Researcher: The target is an Fe-S cluster protein from Candidatus Magasanikbacteria, with this sequence: MYKNMQDVDIEQMYKEAILELNRNPLNKKVLPYFSFELFSSNPSCGDECTIQVQLDRDGNIGDIGHQSKGCAISQAAISLITEEVKNQNIQDVKKITKEKMLELLGIPITHTRLKCALLGWSILQKFPE

The starting design is a 63-residue minibinder: MTLYIVVEFRELAENLYEFTVRYREPDDDDDGEMLFELRLFGTREEVLRQLERVLENIEEEAQ

Here is the predicted structure of the unmutated complex.
């Protein structure tokens, strides 16, 4: 089975973006101060991520930073999801679906890579209200 | 099932507290467990209010 030429070009574009996000991540930084910090890890595979969030008085995410260790998919996904939620209200963050996270990555994700793709998203689901 | 929650509550300065909650959840897709650690800061009253919210959310998800 094969893909048409446009589908191949689009998928290659997303793969190149994932590689670029591993070289130049978004929001990969330590915040000098933060409203809260949330860490998660999967001991069975060694992936881990810390997200720090600075909220303004209205509950909007004014700044966000992350430090993470994991595969290329998880690194790109964390960059993408933290950029997606920047400047949004914290109450809207939990409305982001698994499907939206996978859409941001833009390539097919195998079952074995799904945990990598969703690590950052799962942390967002645990943000304090 | 039994959920173990570790809470650290530490005074950093007069009326400034650090609150840390550590807990594990089963992974929905396999037999593994995910570790979560939330850390936040505030006055005693602010921290205790957030602890109450965190515990309520954990209990709701465990049902």
């Amino acid at each position: 089975m094969y893909k048409n030429m446009q589908d191949v070009d689009i998928e290659q574009m997303y793969k190149e973006a994932i590689l670029e996000l591993n070289r130049n991540p978004l929001n990969k930084k330590v915040l000098p101060y933060f409203s809260f910090e949330l860490f998660s890890s999967n001991p069975s595979c060694g992936d881990e991520c810390t997200i720090q969030v600075q909220l303004d008085r209205d509950g909007n995410i004014g700044d966000i930073g992350h430090q993470s260790k994991g595969c290329a998919i998880s690194q790109a996904a964390i960059s993408l999801i933290t950029e997606e939620v920047k400047n949004q209200n914290i109450q809207d963050v939990k409305k982001i679906t698994k499907e939206k996270m996978l859409e941001l990555l833009g390539i097919p994700i195998t079952h074995t890579r799904l945990k990598c793709a969703l690590l950052g998203w799962s942390i967002l689901q645990k943000f304090p209200e | 099932m039994t959920l173990y929650i570790v809470v650290e509550f530490r005074e950093l300065a007069e009326n400034l507290y650090e609150f840390t909650v550590r807990y594990r959840e089963p992974d929905d897709d396999d037999d593994g467990e995910m570790l979560f650690e939330l850390r936040l800061f505030g006055t005693r009253e602010e921290v205790l209010r957030q602890l109450e919210r965190v515990l309520e959310n954990i209990e709701e998800e465990a049902q």

How does it sit?

Modeller: Every structure and binding effect here is computed, not measured. The binder's third strand pairs, backbone to backbone, with target E37, F39 and S41, and its side chains rest against target F34, F36, L38, F39 and P128. Around this, binder D27 and D30 form salt bridges with target K115, and binder E25 and E61 with target K126.

Researcher: Binder R39, on the third strand, pairs with the backbone of target E37, lies against it and forms a salt bridge with it. Tighter or looser binding after R39K?

Modeller: Neither, really, in the prediction, so arginine stays. Lysine keeps only the backbone bond, while binder L40 picks up target P128. The salt bridge itself seems dispensable.

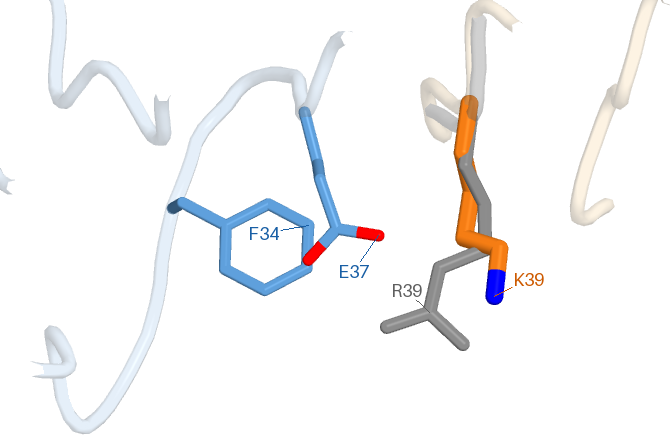
Binder change R39K near target F34 and E37, with the old side chain gray, the new one orange and target residues blue. In every panel, a dashed line is a polar contact in that particular model; only those that persist from model to model count as bonds in the text.

Researcher: Binder D28 sits in a loop, with no lasting target contact. Tell me if D28F compromises binding.

Modeller: No, predicted binding is intact, but no better, so the change isn't kept. The ring reaches target L114, K115 and L118. Perhaps contact made from a flexible loop costs about as much as it earns.

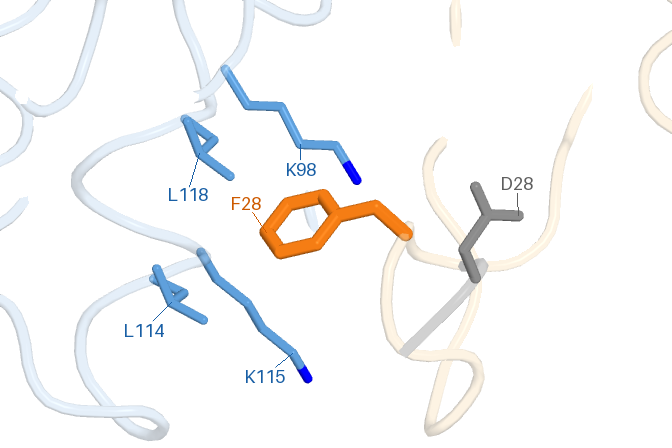
Binder change D28F with target K98, L114, K115 and L118.

Researcher: Back to binder R39 and its salt bridge with target E37. Give a verdict on R39E: tighter, looser or the same?

Modeller: Far looser, as modelled, and the binder can't be placed reliably. Glutamate probably repels target E37. Losing the bridge was tolerable with lysine, but setting like charges together may disrupt the strand pairing.

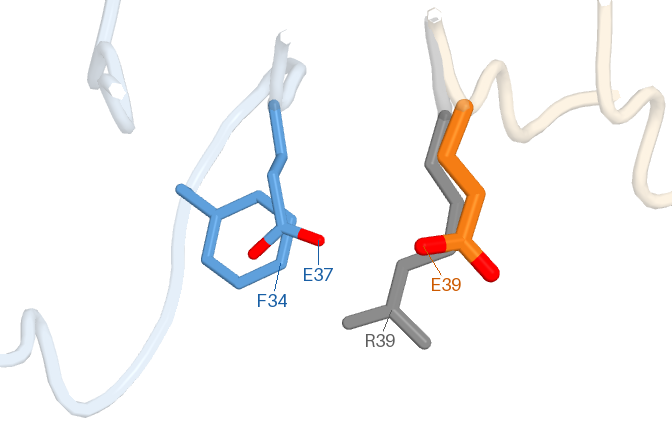
Binder change R39E with target F34 and E37.

Researcher: Binder E25, on the second strand, forms a salt bridge with target K126. Is binding better after E25L, or not?

Modeller: Not better; it's predicted to be about unchanged, so the starting design remains the working design. Leucine only grazes target K126, but binder E61 now lies against that lysine, which may offset the lost bridge.

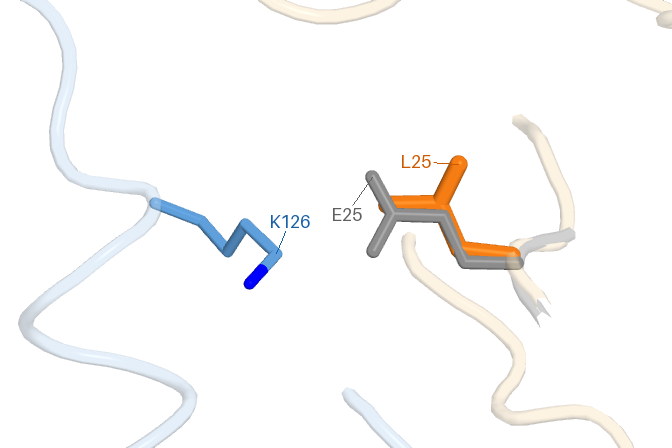
Binder change E25L with target K126.

Researcher: Binder D27, in the loop, rests against target K115 and pairs with its charge. Is D27Y a good or bad idea for binding?

Modeller: Neither. Computed binding holds steady, and aspartate stays. Tyrosine still lies against target K115, without the bridge, and binder L40 gains target P128. Binder D30 may be enough to balance the lysine's charge.

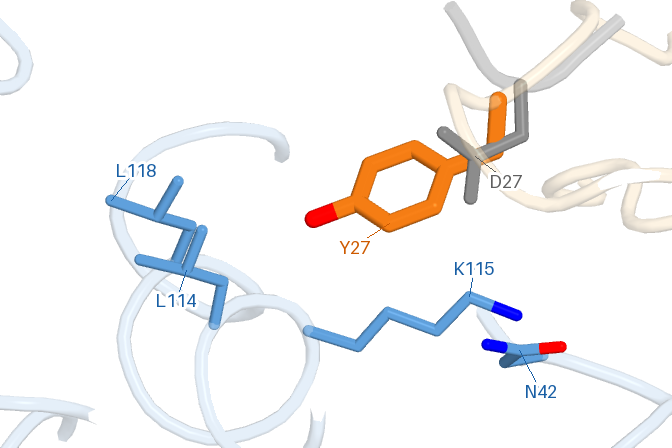
Binder change D27Y with target N42, L114, K115 and L118.

Researcher: On the binder's helix, E61 forms a salt bridge with target K126. Tighter or looser after E61D?

Modeller: About the same, by prediction, so glutamate stays. The shorter acid still reaches target K126, which likely explains the tolerance, and binder L40 again meets target P128.

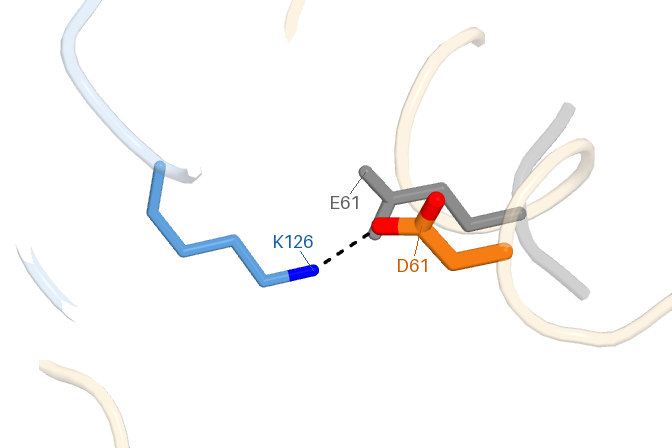
Binder change E61D with target K126.

Researcher: Binder R53, also on the helix, just brushes target E129. Tell me if R53Y compromises binding.

Modeller: It doesn't; it's predicted to strengthen it, and Y53 joins the working design. Tyrosine hydrogen-bonds to target K94 and lies against target P128 and E129, with binder L40 also touching P128. That L40 contact appeared in neutral rounds too, so the tyrosine is the likelier cause: its ring suits a proline's nonpolar surface, and its hydroxyl suits a lysine that arginine might repel.

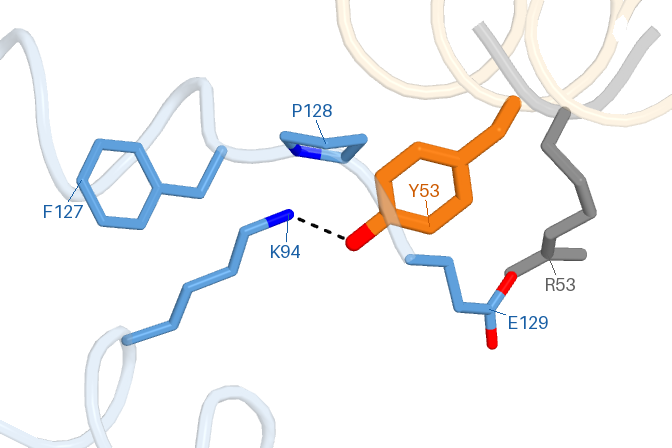
Binder change R53Y with target K94, F127, P128 and E129.

Researcher: The binder's own E37, on the third strand, pairs with the backbone of target F39 and rests against that residue. Your verdict on E37I?

Modeller: Looser, in the model, so the working design keeps glutamate this round. Isoleucine preserves both contacts, but others shift. Binder E25 loses its bridge to target K126, and D28 replaces D27 as a partner of target K115. Binder F36 gains target L38, and binder V54 gains target K126. Those shifts may matter, but the local contacts don't explain the drop.

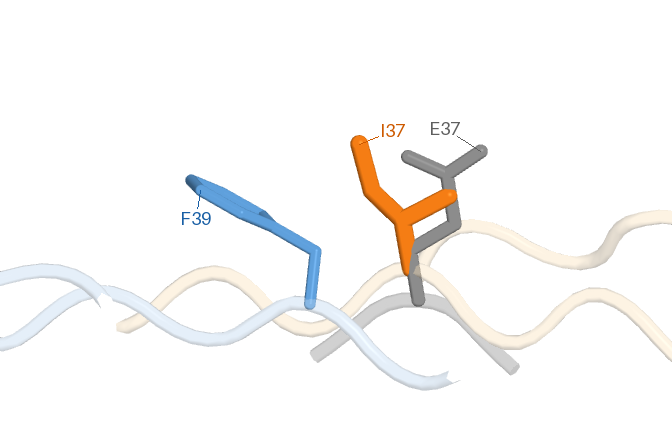
Binder change E37I with target F39.

Researcher: Binder L35 makes backbone hydrogen bonds to target S40 and S41, binder E37 pairs with target F39, and binder L40 touches target F36 and P128. Is binding better after L35P, E37I and L40Y together, or not?

Modeller: Better, yes, as predicted, and all three enter the working design. P35 keeps the bond to target S40, loses the one to S41, and nestles against target S41 and P43. I37 and Y40 keep their predecessors' partners. Binder F41 gains a backbone bond with target S35, and binder R39 settles against target E37, while binder M34 eases off target S41 and N42.

The pairing seems to relax at one end and extend at the other. Since E37I alone was unfavorable, the gain presumably needs at least one of its companions, but no single change can take the credit.

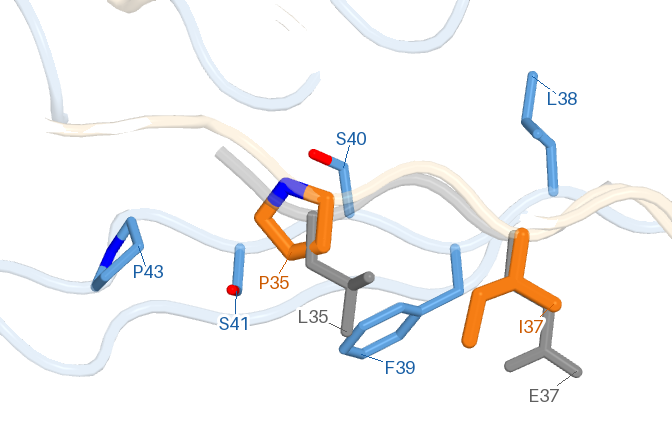
Binder changes L35P and E37I with target L38, F39, S40, S41 and P43.

Researcher: Binder F36 lies against target S40 and K126, while binder I37 and R39 pair with target F39 and E37. F36M, I37L and R39Y together: good idea or bad?

Modeller: Bad; expected binding drops sharply, and no dependable binding arrangement emerges. Losing the ring at binder position 36 or the positive charge at 39 could be responsible, and leucine favors strands less than isoleucine does. This round can't separate them.

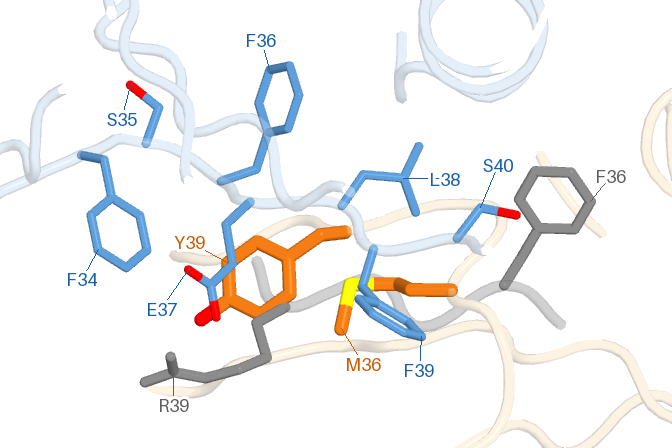
Binder changes R39Y and F36M, laid onto the earlier design's pose, with target residues F34 through S40.

Researcher: Binder M34, on the third strand, now only skims target S40, S41, N42, L119 and S122. Tighter or looser after M34F?

Modeller: Much looser, by prediction, although the ring finds target P43 and K115. The contacts don't explain that. Possibly flexible methionine fits a space where a rigid ring strains the strand.

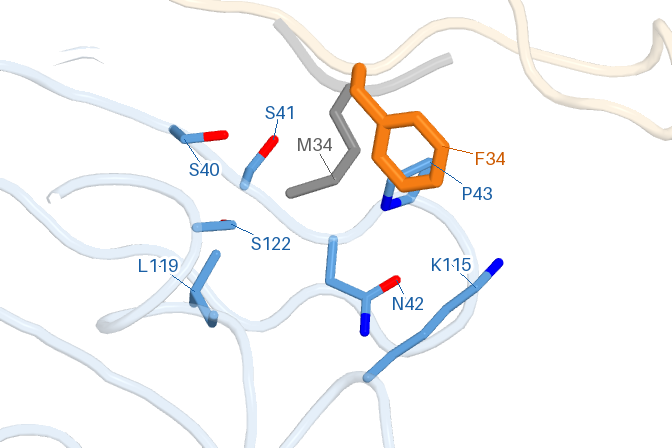
Binder change M34F with target S40 through P43, K115, L119 and S122.

Researcher: Binder P35 bonds to target S40 and sits against S41 and P43. Tell me if P35Y compromises binding.

Modeller: No, modelled binding is about the same, and proline stays. Tyrosine keeps the bond to target S40, touches target F39 and restores the backbone bond with target S41, having the amide hydrogen that proline lacks. Binder M34 regains target N42. These gains may simply balance the loss of proline's packing.

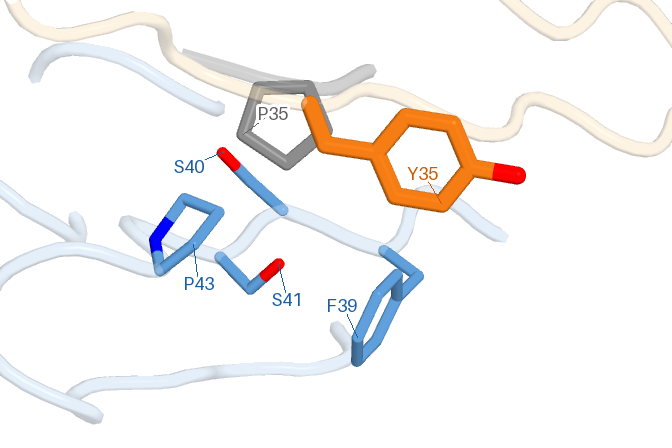
Binder change P35Y with target F39, S40, S41 and P43.

Researcher: Binder I37 pairs with target F39 and leans on it. Give a verdict on I37D.

Modeller: Far looser, in the prediction, though both contacts persist. Charge alone is an unlikely reason, since glutamate beat isoleucine here earlier. Aspartate is a poor strand former, and its short side chain probably holds the charge close to the target's ring, where glutamate and isoleucine offer more nonpolar surface.

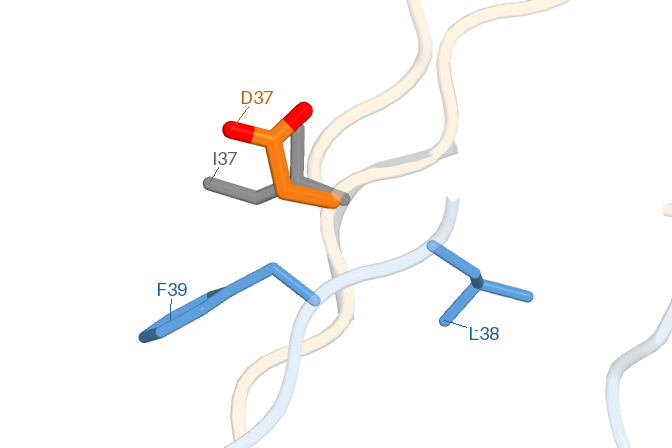
Binder change I37D with target L38 and F39.

Researcher: Further along that strand, binder F41 rests on target F34 and pairs with the backbone of target S35. Is binding better after F41I, or not?

Modeller: Not. It's predicted to be far worse. The backbone bond survives and binder M34 gains target S122, but contact with target F34 disappears. Isoleucine likely lacks the reach and flat face to meet that ring.

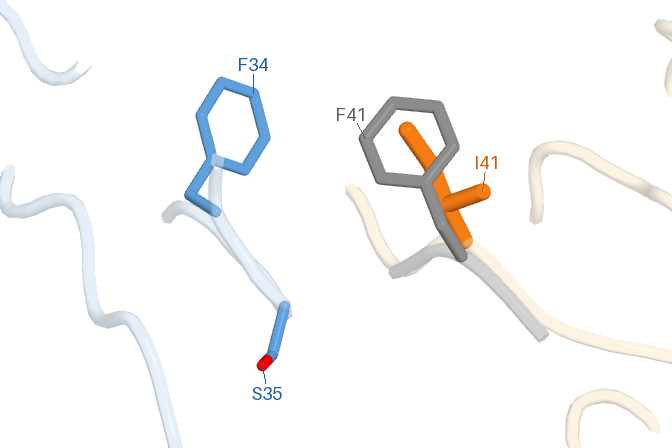
Binder change F41I with target F34 and S35.

Researcher: In mid-strand, binder L38 sits among target F36, L38 and P128. L38K: good idea or bad?

Modeller: Bad; computed binding falls steeply, leaving no trustworthy placement of the binder. Lysine would presumably bury a charge in a nonpolar patch.

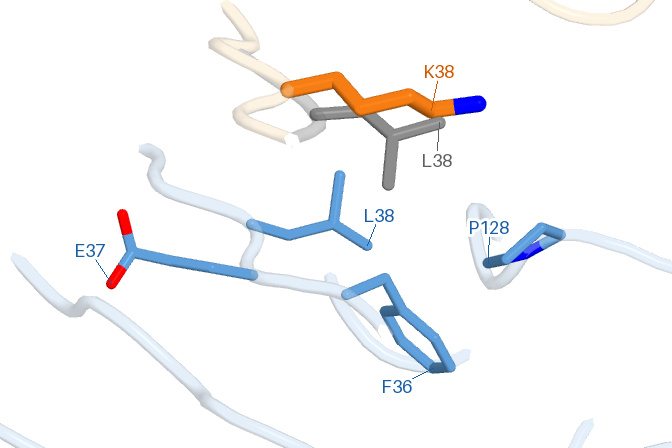
Binder change L38K with target F36, E37, L38 and P128.

Researcher: Take the same binder leucine, against the same three target residues. Tighter or looser after L38W?

Modeller: Far looser, as modelled, again without a reliable pose. Tryptophan is largely nonpolar but probably too bulky. Together, the two rounds suggest that this site selects for size as well as hydrophobicity.

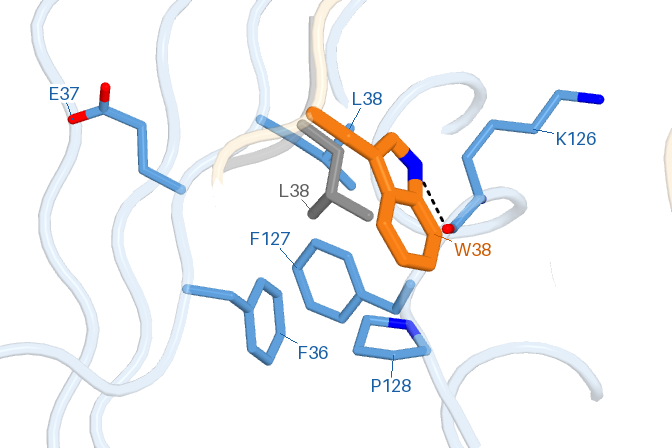
Binder change L38W with target F36 through L38 and K126 through P128.

Researcher: Binder F36 touches target S40 and K126, binder L38 occupies that patch, and binder Y53 meets target K94, P128 and E129. Tell me if F36Y, L38E and Y53E together compromise binding.

Modeller: Yes, predicted binding is severely compromised, and the binder's position becomes uncertain. Given L38K, another charge in the patch is a plausible cause, but losing Y53's ring or adding a hydroxyl at binder position 36 could contribute. None is kept.

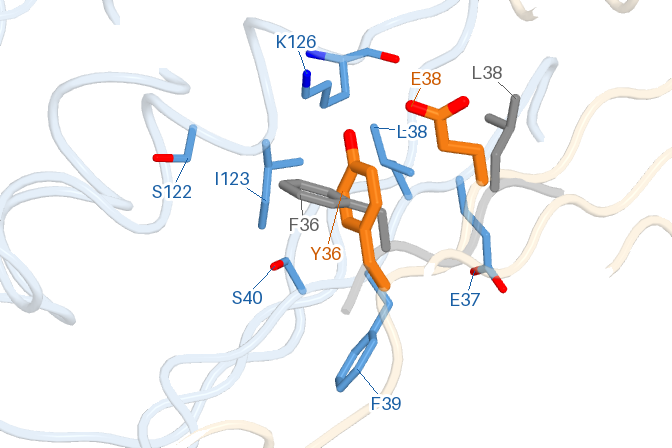
Binder changes F36Y and L38E, laid onto the earlier design's pose, with target E37 through S40, S122, I123 and K126.

Researcher: In the working design, binder E25 still bridges to target K126. Your verdict on E25L in this setting?

Modeller: Tighter, by prediction, and it's kept. Leucine hardly reaches target K126, and binder E61 settles against that lysine. The same shifts accompanied the earlier neutral result, so contacts don't explain the difference. The value of this change apparently depends on those adopted since.

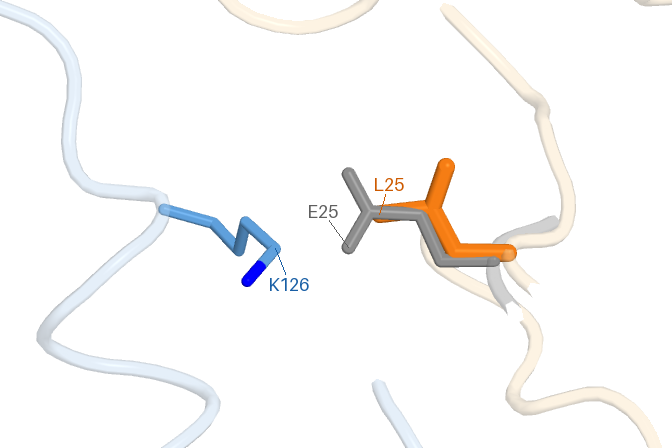
Binder change E25L in the working design, with target K126.

Researcher: Which design comes out best overall?

Modeller: The one carrying E25L, L35P, E37I, L40Y and R53Y. It's predicted to bind far better than the start, with a confidently modelled interface. Its sequence is: MTLYIVVEFRELAENLYEFTVRYRLPDDDDDGEMPFILRYFGTREEVLRQLEYVLENIEEEAQ

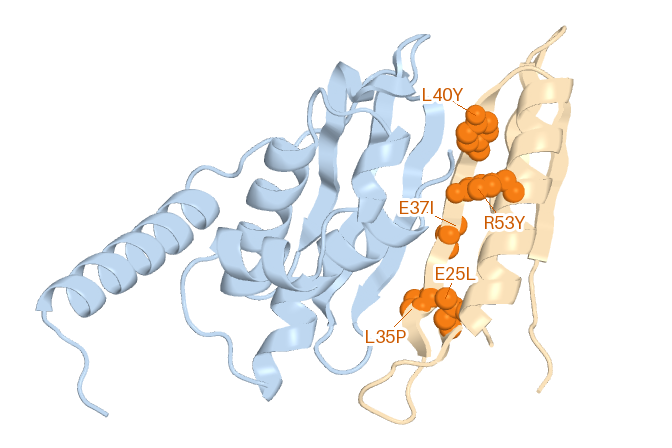
The whole final complex, with the target pale blue, the binder pale orange and side chains that differ from the start as orange spheres.

Researcher: So what does this target want from a binder?

Modeller: The predictions favor a strand paired along target S35 to S40. On it, they favor leucine at binder position 38 for the patch of target F36, L38 and P128, an aromatic ring at 41 for target F34, and arginine or lysine at 39 opposite target E37. Binder P35, I37 and Y40 help as a set, with tyrosine also tolerated at 35. Binder F36 lies against target L38, S40 and K126, though it was never changed alone.

Beside the strand, they favor tyrosine at binder position 53, meeting target K94, P128 and E129. Either acid at 61 can serve target K126, and leucine at 25 helps once the other changes are present. Aromatic residues at loop positions 27 and 28 bring no predicted gain.

They argue against a charge or a very large ring at binder position 38, glutamate at 39, aspartate at 37, phenylalanine at 34 and isoleucine at 41.